Interviewer: Which surface does this minibinder cover on its target, the DUF3310 protein of unknown function from Campylobacter fetus?

The target sequence: MNKALKYQVGGNHYQSMGMQPIELINLIDLNYNLGNVVKYIVRYPNKNGLEDLKKARHYIEFEKQYRTHKKSDPKKVSHIWEDFFNSNTSLNDFQLETLAYIKIYAVTGSESEKGLDNALECISKFLSNQSSF

The starting binder: QDEDDDEETSETIAALRYLVRTGGDVGADANSRYGRAFLRALSNFVDSAPSEEEAEQLQRIKDLYEEMMEESDEDED

Here is the predicted structure of the unmutated complex.
Amino acid sequence: MNKALKYQVGGNHYQSMGMQPIELINLIDLNYNLGNVVKYIVRYPNKNGLEDLKKARHYIEFEKQYRTHKKSDPKKVSHIWEDFFNSNTSLNDFQLETLAYIKIYAVTGSESEKGLDNALECISKFLSNQSSF
Amino acid sequence: QDEDDDEETSETIAALRYLVRTGGDVGADANSRYGRAFLRALSNFVDSAPSEEEAEQLQRIKDLYEEMMEESDEDED
């Protein structure tokens, strides 16, 4: 029941619960691969931790291999991405940077895959720092 | 560099410019943290650009975003 709680998405509306990955994925039509990347990056601190980040890496590799994502129209999706970030104020700097690379890839669809490569590096560096404990 | 490369580069630049222009409505705290992350991402794109022309265009987009973020913070004292 409380899953239907009012969510305020956008600038100055600070809520304890933000736009969920499933909402973002459906609003901007992320493909299967990128949808899983967003899901695992967002939930790792509260679910399976570093295992989720390893899963996110695998889905980035799948997107590099299969290249199934159609470029998003920035005019249609820009505010939705911003509403997502504004409503999820508990994301840490690693999550924000990695998701920014995913957003850039989703909108630009570069043949160079620079957004995907940078996201992979971001996750790999983060995992290395954590696992060295 | 052929016309296909130029066309793709132009589409990427246009998309990034539009993302920068529309990103200014983010809340101050979230905007600051996301903005820094986005600037780091843009810096990596500049550094890995396939040509000096693309790198210069990306740098100007990054500079525009930095200016917009500074203007959002102008009332801080």
């Amino acid at each position: 029941m409380n899953k239907a709680l009012k969510y305020q998405v956008g600038g100055n509306h600070y809520q304890s619960m933000g736009m969920q990955p499933i909402e973002l994925i459906n609003l901007i039509d992320l493909n299967y691969n990128l949808g899983n990347v967003v899901k695992y990056i967002v939930r790792y601190p509260n679910k399976n931790g570093l295992e989720d980040l390893k899963k996110a890496r695998h889905y980035i590799e799948f997107e590099k291999q299969y290249r199934t994502h159609k470029k998003s129209d920035p005019k249609k999706v820009s505010h939705i991405w911003e509403d997502f970030f504004n409503s999820n104020t508990s994301l840490n700097d690693f999550q924000l940077e990695t998701l920014a690379y995913i957003k850039i890839y989703a909108v630009t669809g570069s043949e160079s895959e620079k957004g995907l490569d940078n996201a992979l590096e971001c996750i790999s560096k983060f995992l290395s720092n954590q696992s060295s404990f | 560099q052929d016309e296909d490369d130029d066309e793709e580069t132009s589409e990427t630049i246009a998309a990034l410019r539009y993302l920068v222009r529309t990103g200014g409505d983010v809340g101050a705290d979230a905007n600051s943290r996301y903005g820094r992350a986005f600037l780091r991402a843009l810096s990596n794109f500049v550094d890995s650009a396939p040509s000096e022309e693309e790198a210069e265009q990306l740098q100007r987009i990054k500079d525009l975003y930095e200016e917009m973020m500074e203007e959002s913070d102008e009332d801080e004292d």

Designer: A mostly helical face, with hydrophobic F85, L96, I104 and V107 among charged E82, D93 and K103. Residues we name from 71 upward are the target's; lower numbers are the binder's. All structures and binding effects here are model predictions, and experiments might disagree.

Interviewer: Do L16M and Y18W, in the first helix, weaken binding?

Designer: Predicted binding is equivalent, so neither is kept. W18 rests on target P74 and K75 as tyrosine did, while M16 only grazes I104, which leucine packed against.

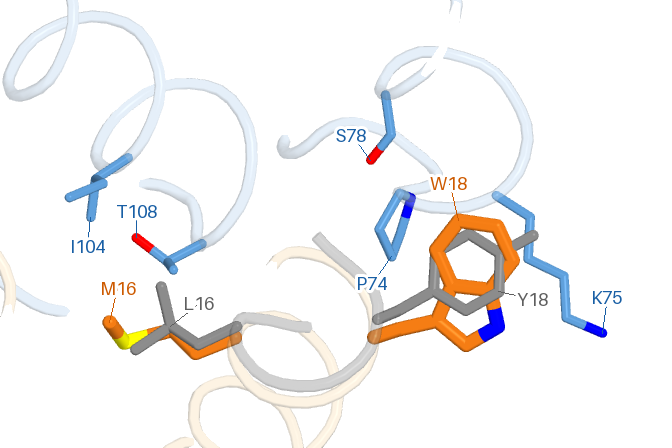
L16M and Y18W near P74, K75 and I104, with old side chains gray, new ones orange and target residues blue. Each close-up shows one of several predicted models, with close polar atoms joined by dashes; some don't hold up in repeat predictions, and the text doesn't count them.

Interviewer: What do F38L and S48Q, in the second helix, do to affinity?

Designer: They leave predicted affinity about unchanged. The smaller L38 nearly loses target I104, while Q48 gains a hydrogen bond to N118, perhaps compensating. We keep the starting design.

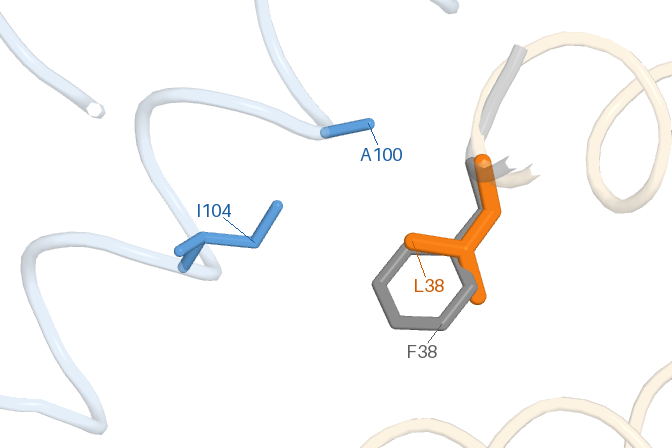
F38L beside A100 and I104.

Interviewer: Do F45M and S48G damage the interface?

Designer: No, predicted binding holds, without a gain worth keeping. Flexible M45 trades target I104 and K114 for Y101, and G48 gives up only a marginal touch on K114.

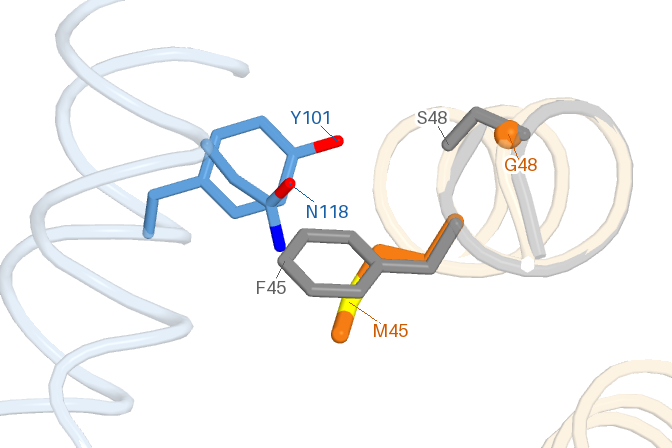
F45M and S48G near Y101 and N118, with the old binder overlaid on the new pose.

Interviewer: Is the variant with E8A and L19R a weaker binder?

Designer: Yes, it is predicted weaker, with no reliable placement. E8 lay against target E111, and L19 against K103 and V107. Arginine may be unwelcome beside that lysine, though the edits aren't separated.

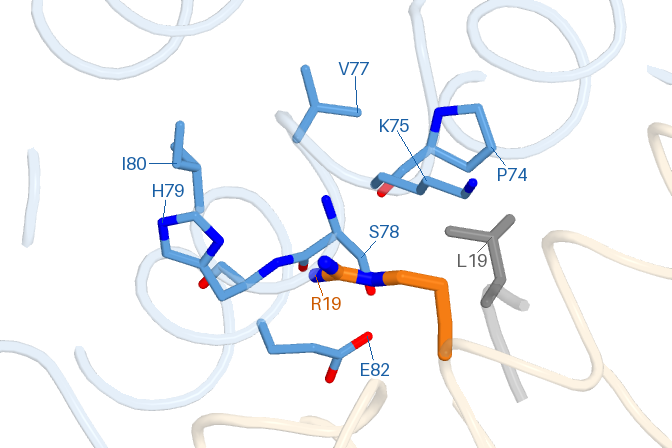
L19R near S78 and E82, overlaid on the earlier pose.

Interviewer: How do Y18W and R40N affect affinity?

Designer: Computed affinity barely moves, and neither stays. W18 again covers target P74 and K75. N40 loses arginine's salt bridge to E97, suggesting that bridge is dispensable.

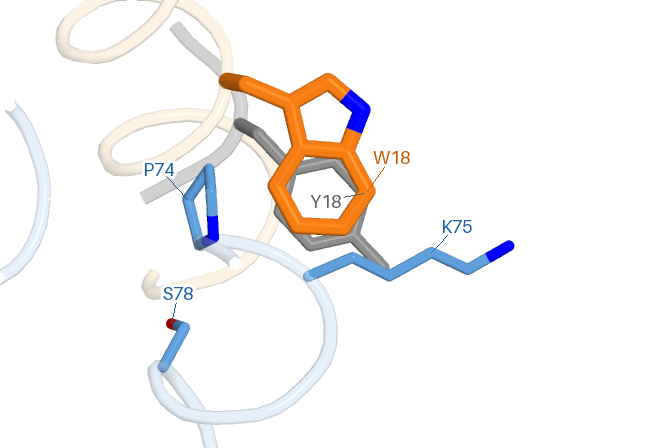
Y18W beside P74, K75 and S78.

Interviewer: Do Y18F and A41K harm the interface?

Designer: Yes, predicted binding suffers, and the docking becomes uncertain. Position 18 has tolerated another aromatic, so I suspect the long, charged lysine, replacing an alanine tucked against target Y101.

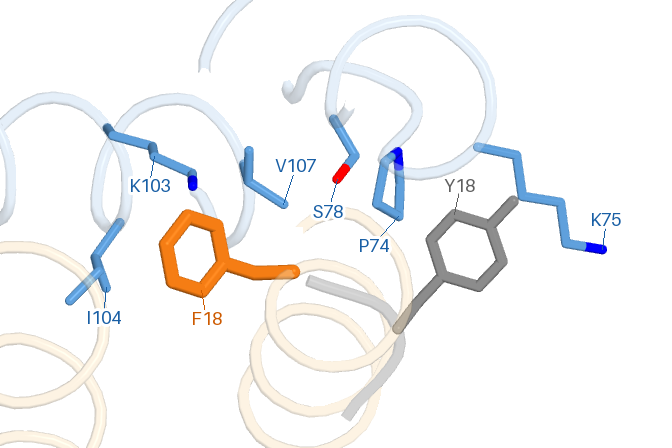
Y18F near P74 and K75, overlaid on the earlier pose.

Interviewer: Would G23A and D29T weaken binding?

Designer: It is predicted stronger, in fact, and this becomes the working design. Alanine, which suits helices, packs on target E82 where glycine hardly reached. Loop position 29 has no steady contact either way, but N31 gains a hydrogen bond to F85's backbone. Either edit could be responsible.

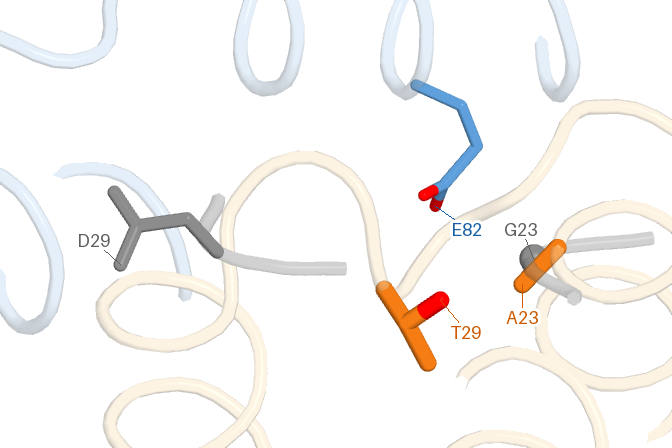
G23A and D29T near E82.

Interviewer: Tell me what Y18R and L19Y do to affinity.

Designer: They raise predicted affinity, and both carry forward. Y19 keeps leucine's contacts with target S78, K103 and V107, adds W81, and hydrogen-bonds to E82 and K103. Binder Y65 also bonds to E82. R18 still touches P74 but sits near the similarly charged K75, so tyrosine seems the likelier contributor.

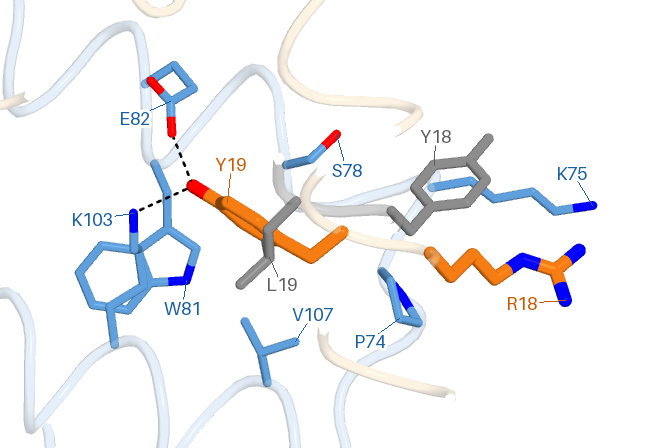
L19Y and Y18R among P74, K75, W81, E82 and K103.

Interviewer: Do Y19L and Y65F damage the interface?

Designer: Yes, modelled binding suffers. L19 still packs but cannot hydrogen-bond to target E82 or K103, and F65, in the third helix, loses E82 too. The missing hydroxyls plausibly explain it.

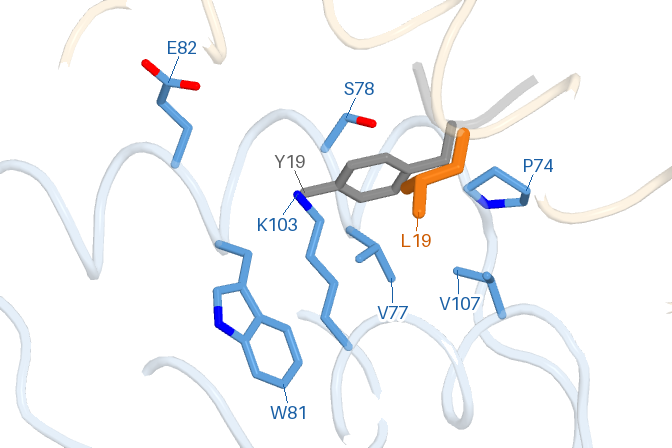
Y19L near S78, E82, K103 and V107.

Interviewer: Do Y19R and Y34F make a weaker binder?

Designer: Far weaker, by prediction, with no dependable binding arrangement. Both tyrosines hydrogen-bonded to target E82 and K103. Arginine at 19 again accompanies a loss, but F34's share is unknown.

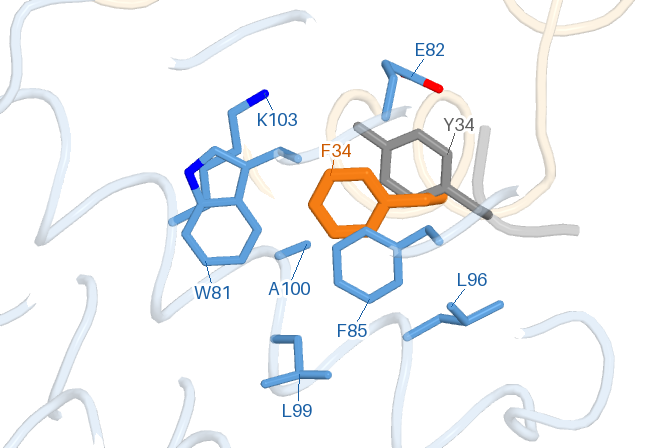
Y34F near E82, F85 and K103.

Interviewer: What happens to affinity with L16V and L42P?

Designer: Predicted affinity falls sharply, and the binder finds no convincing position. L16 packed on target I104 and T108, which valine may not reach. L42 only brushed I104, but proline probably disrupts the second helix.

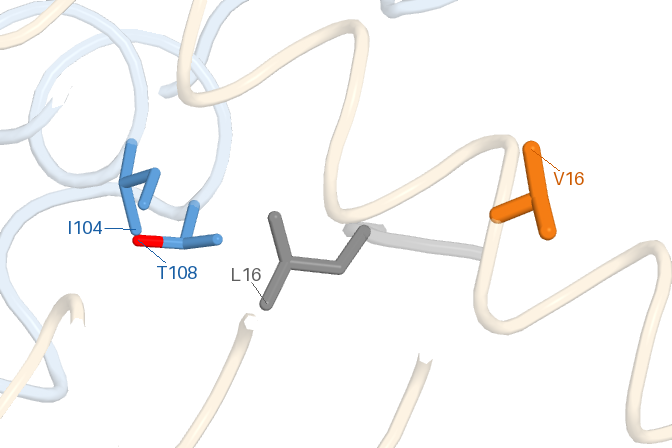
L16V near I104 and T108, overlaid on the earlier pose.

Interviewer: Are A15M and R33I damaging?

Designer: Yes, predicted binding suffers greatly. I33 keeps target L96 but loses arginine's salt bridge to D93 and hydrogen bond to L91's backbone. M15 keeps T108 but loses V107. The lost polar anchor is my main suspect.

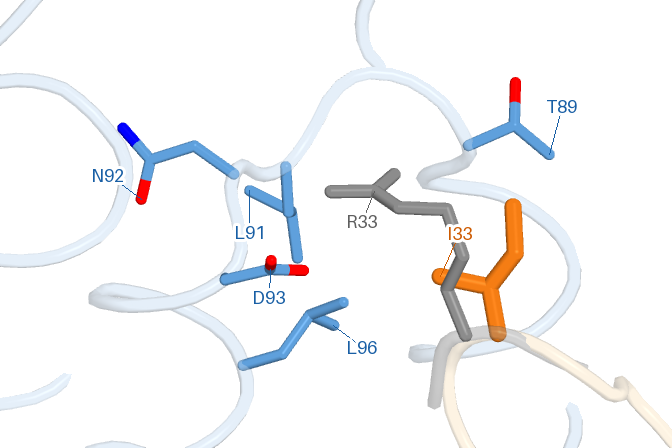
R33I near L91, D93 and L96.

Interviewer: Would Y19F and F38Y weaken the binder?

Designer: Yes, it is predicted much weaker. F19 retains most packing but loses the hydrogen bonds to target E82 and K103, while Y38 contacts K103 and I104 as before. That points to Y19's hydroxyl, though the one added at 38 could also cost something.

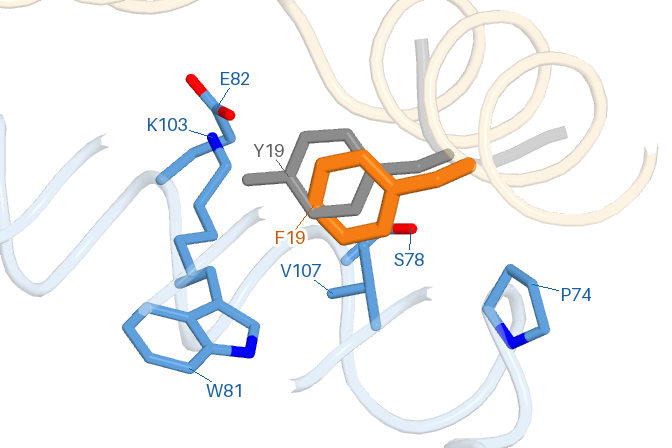
Y19F near W81, E82 and K103.

Interviewer: What do Y19L and A41G do to affinity?

Designer: They lower predicted affinity steeply, leaving the placement unresolved. Leucine again removes the hydroxyl serving target E82 and K103. Glycine removes the methyl against Y101 and may loosen the helix.

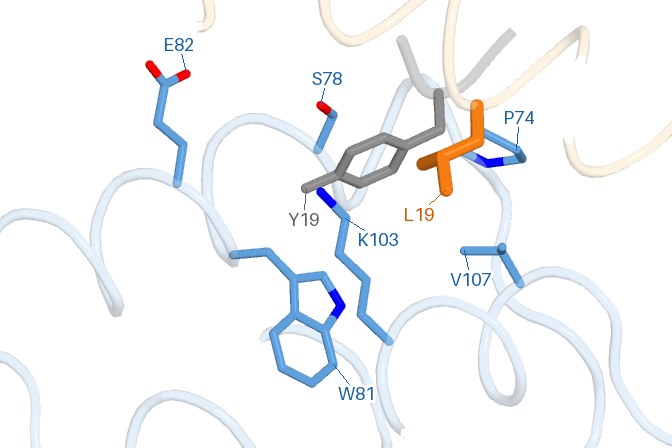
Y19L among S78, W81, E82 and K103.

Interviewer: Do V26I and Y65L hurt the interface?

Designer: Yes, binding is expected to suffer. I26 keeps target H79 but loses E82, and L65 cannot make tyrosine's hydrogen bond to E82. Weakening that glutamate's contacts may outweigh a new salt bridge from binder E54 to K114.

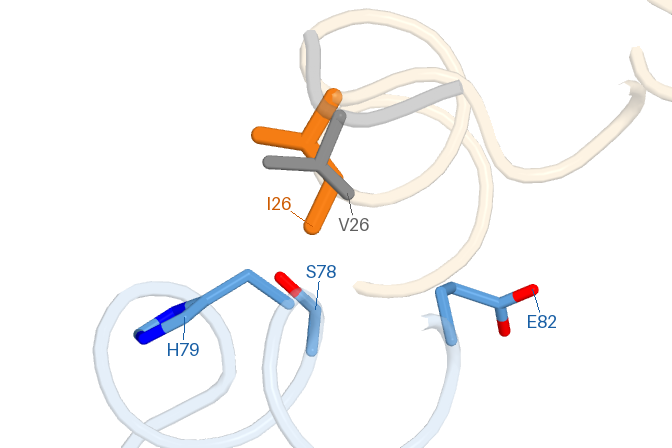
V26I near S78, H79 and E82.

Interviewer: Is binding weaker with A30S and Y34S?

Designer: No, it is predicted stronger, and both join the working design. Loop residue S30 leaves target N86 and hydrogen-bonds to E82 through side chain and backbone. S34 keeps F85 while surrendering the bonds to E82 and K103, so tyrosine there isn't essential. S30 may take over at E82, and V26 gains a backbone hydrogen bond to H79.

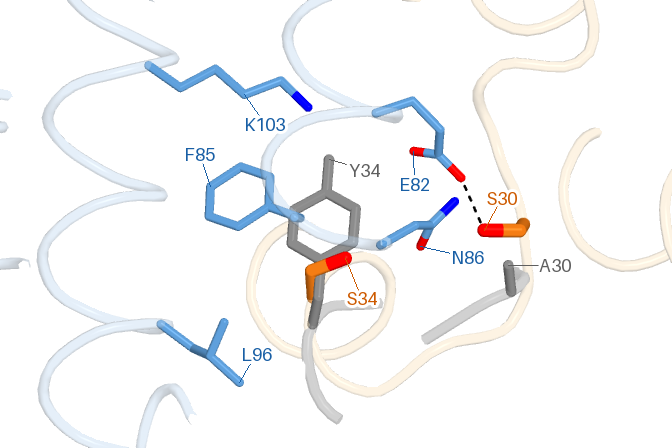
A30S and Y34S near E82, F85, N86 and K103.

Interviewer: How does affinity respond to A28E and A41L?

Designer: It drops heavily in the prediction, with no trustworthy docking. Loop residue A28 sat against target S78 and E82, and A41 against Y101. Glutamate could repel E82, and leucine could crowd Y101.

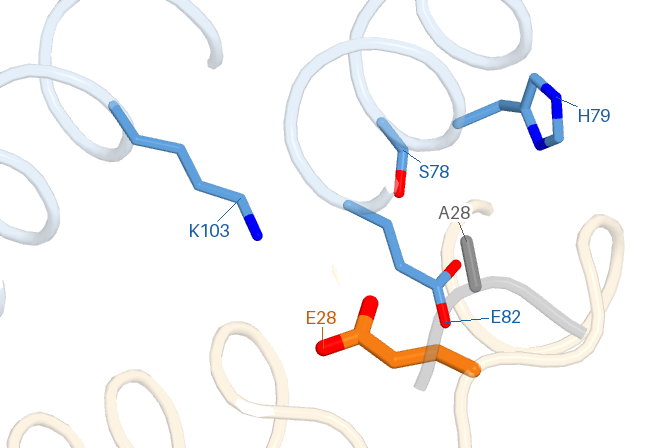
A28E near S78, H79 and E82.

Interviewer: Do T12V and A28E damage the interface?

Designer: Yes, predicted binding suffers. V12 touches target T108 just as threonine did, but E28 lies near the acidic D83, and S30's bonds to E82 disappear. Repulsion probably displaces the loop.

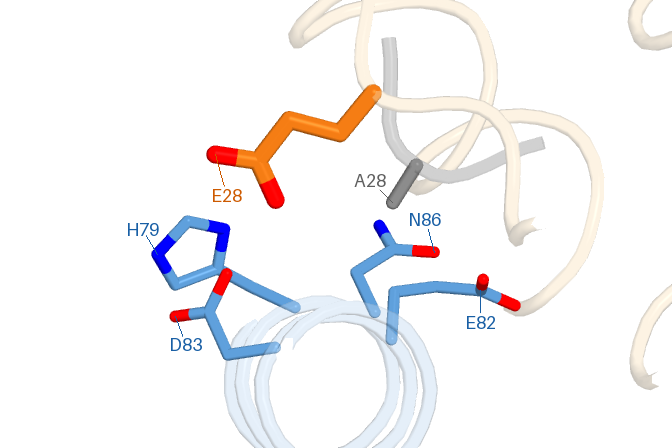
A28E near E82 and D83, with the old binder overlaid on the new pose.

Interviewer: Do A41D and L42P weaken binding?

Designer: Yes, severely in the model, which cannot place the binder with confidence. Aspartate puts charge where alanine met target Y101, and proline, replacing a leucine that skimmed I104, again threatens the helix. Either could suffice.

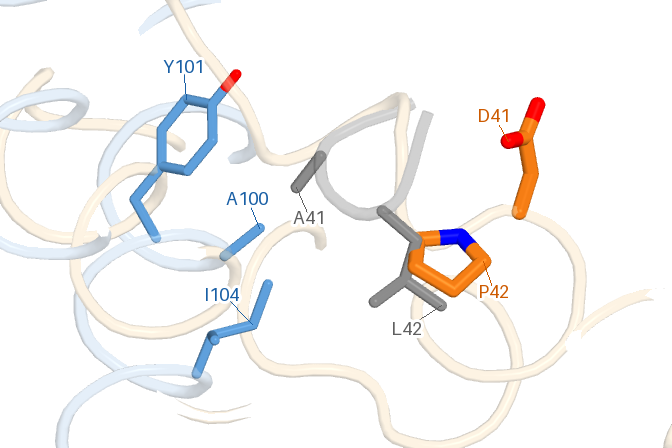
A41D and L42P near Y101 and I104, overlaid on the earlier pose.

Interviewer: Which design comes out best overall?

Designer: The one carrying Y18R, L19Y, G23A, D29T, A30S and Y34S. It is predicted to bind far better than the start, with a confidently modelled interface.

Its sequence: QDEDDDEETSETIAALRRYVRTAGDVGATSNSRSGRAFLRALSNFVDSAPSEEEAEQLQRIKDLYEEMMEESDEDED

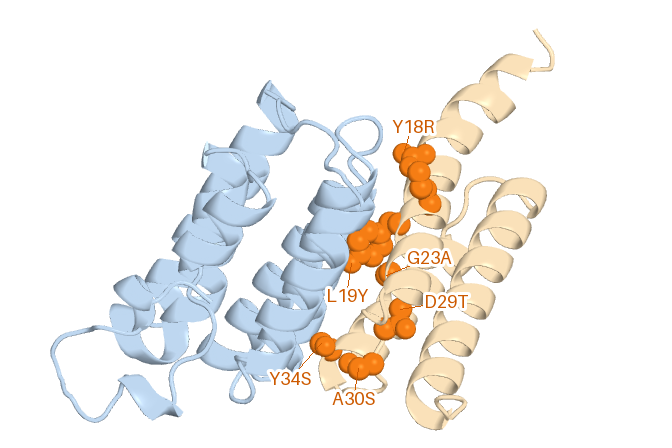
The final complex, with target pale blue, binder pale orange and changed side chains as orange spheres.

Interviewer: So what does this target want from a binder?

Designer: The predictions favor tyrosine at 19, packing on target S78 and V107 and hydrogen-bonding to K103. They favor hydrogen-bonding partners for E82, such as S30, and arginine at 33 for D93 and L91's backbone. Hydrophobic residues at 16, 38 and 45 cover T108, I104 and Y101, with some latitude, and small alanines suit 28 and 41. Positions 18, 40 and 48 look more forgiving.

Since edits come in pairs, individual effects remain inferences. Still, the predictions argue against replacing Y19, removing Y65's hydroxyl, putting an acid at 28 or proline at 42, and giving 41 bulk, charge or glycine.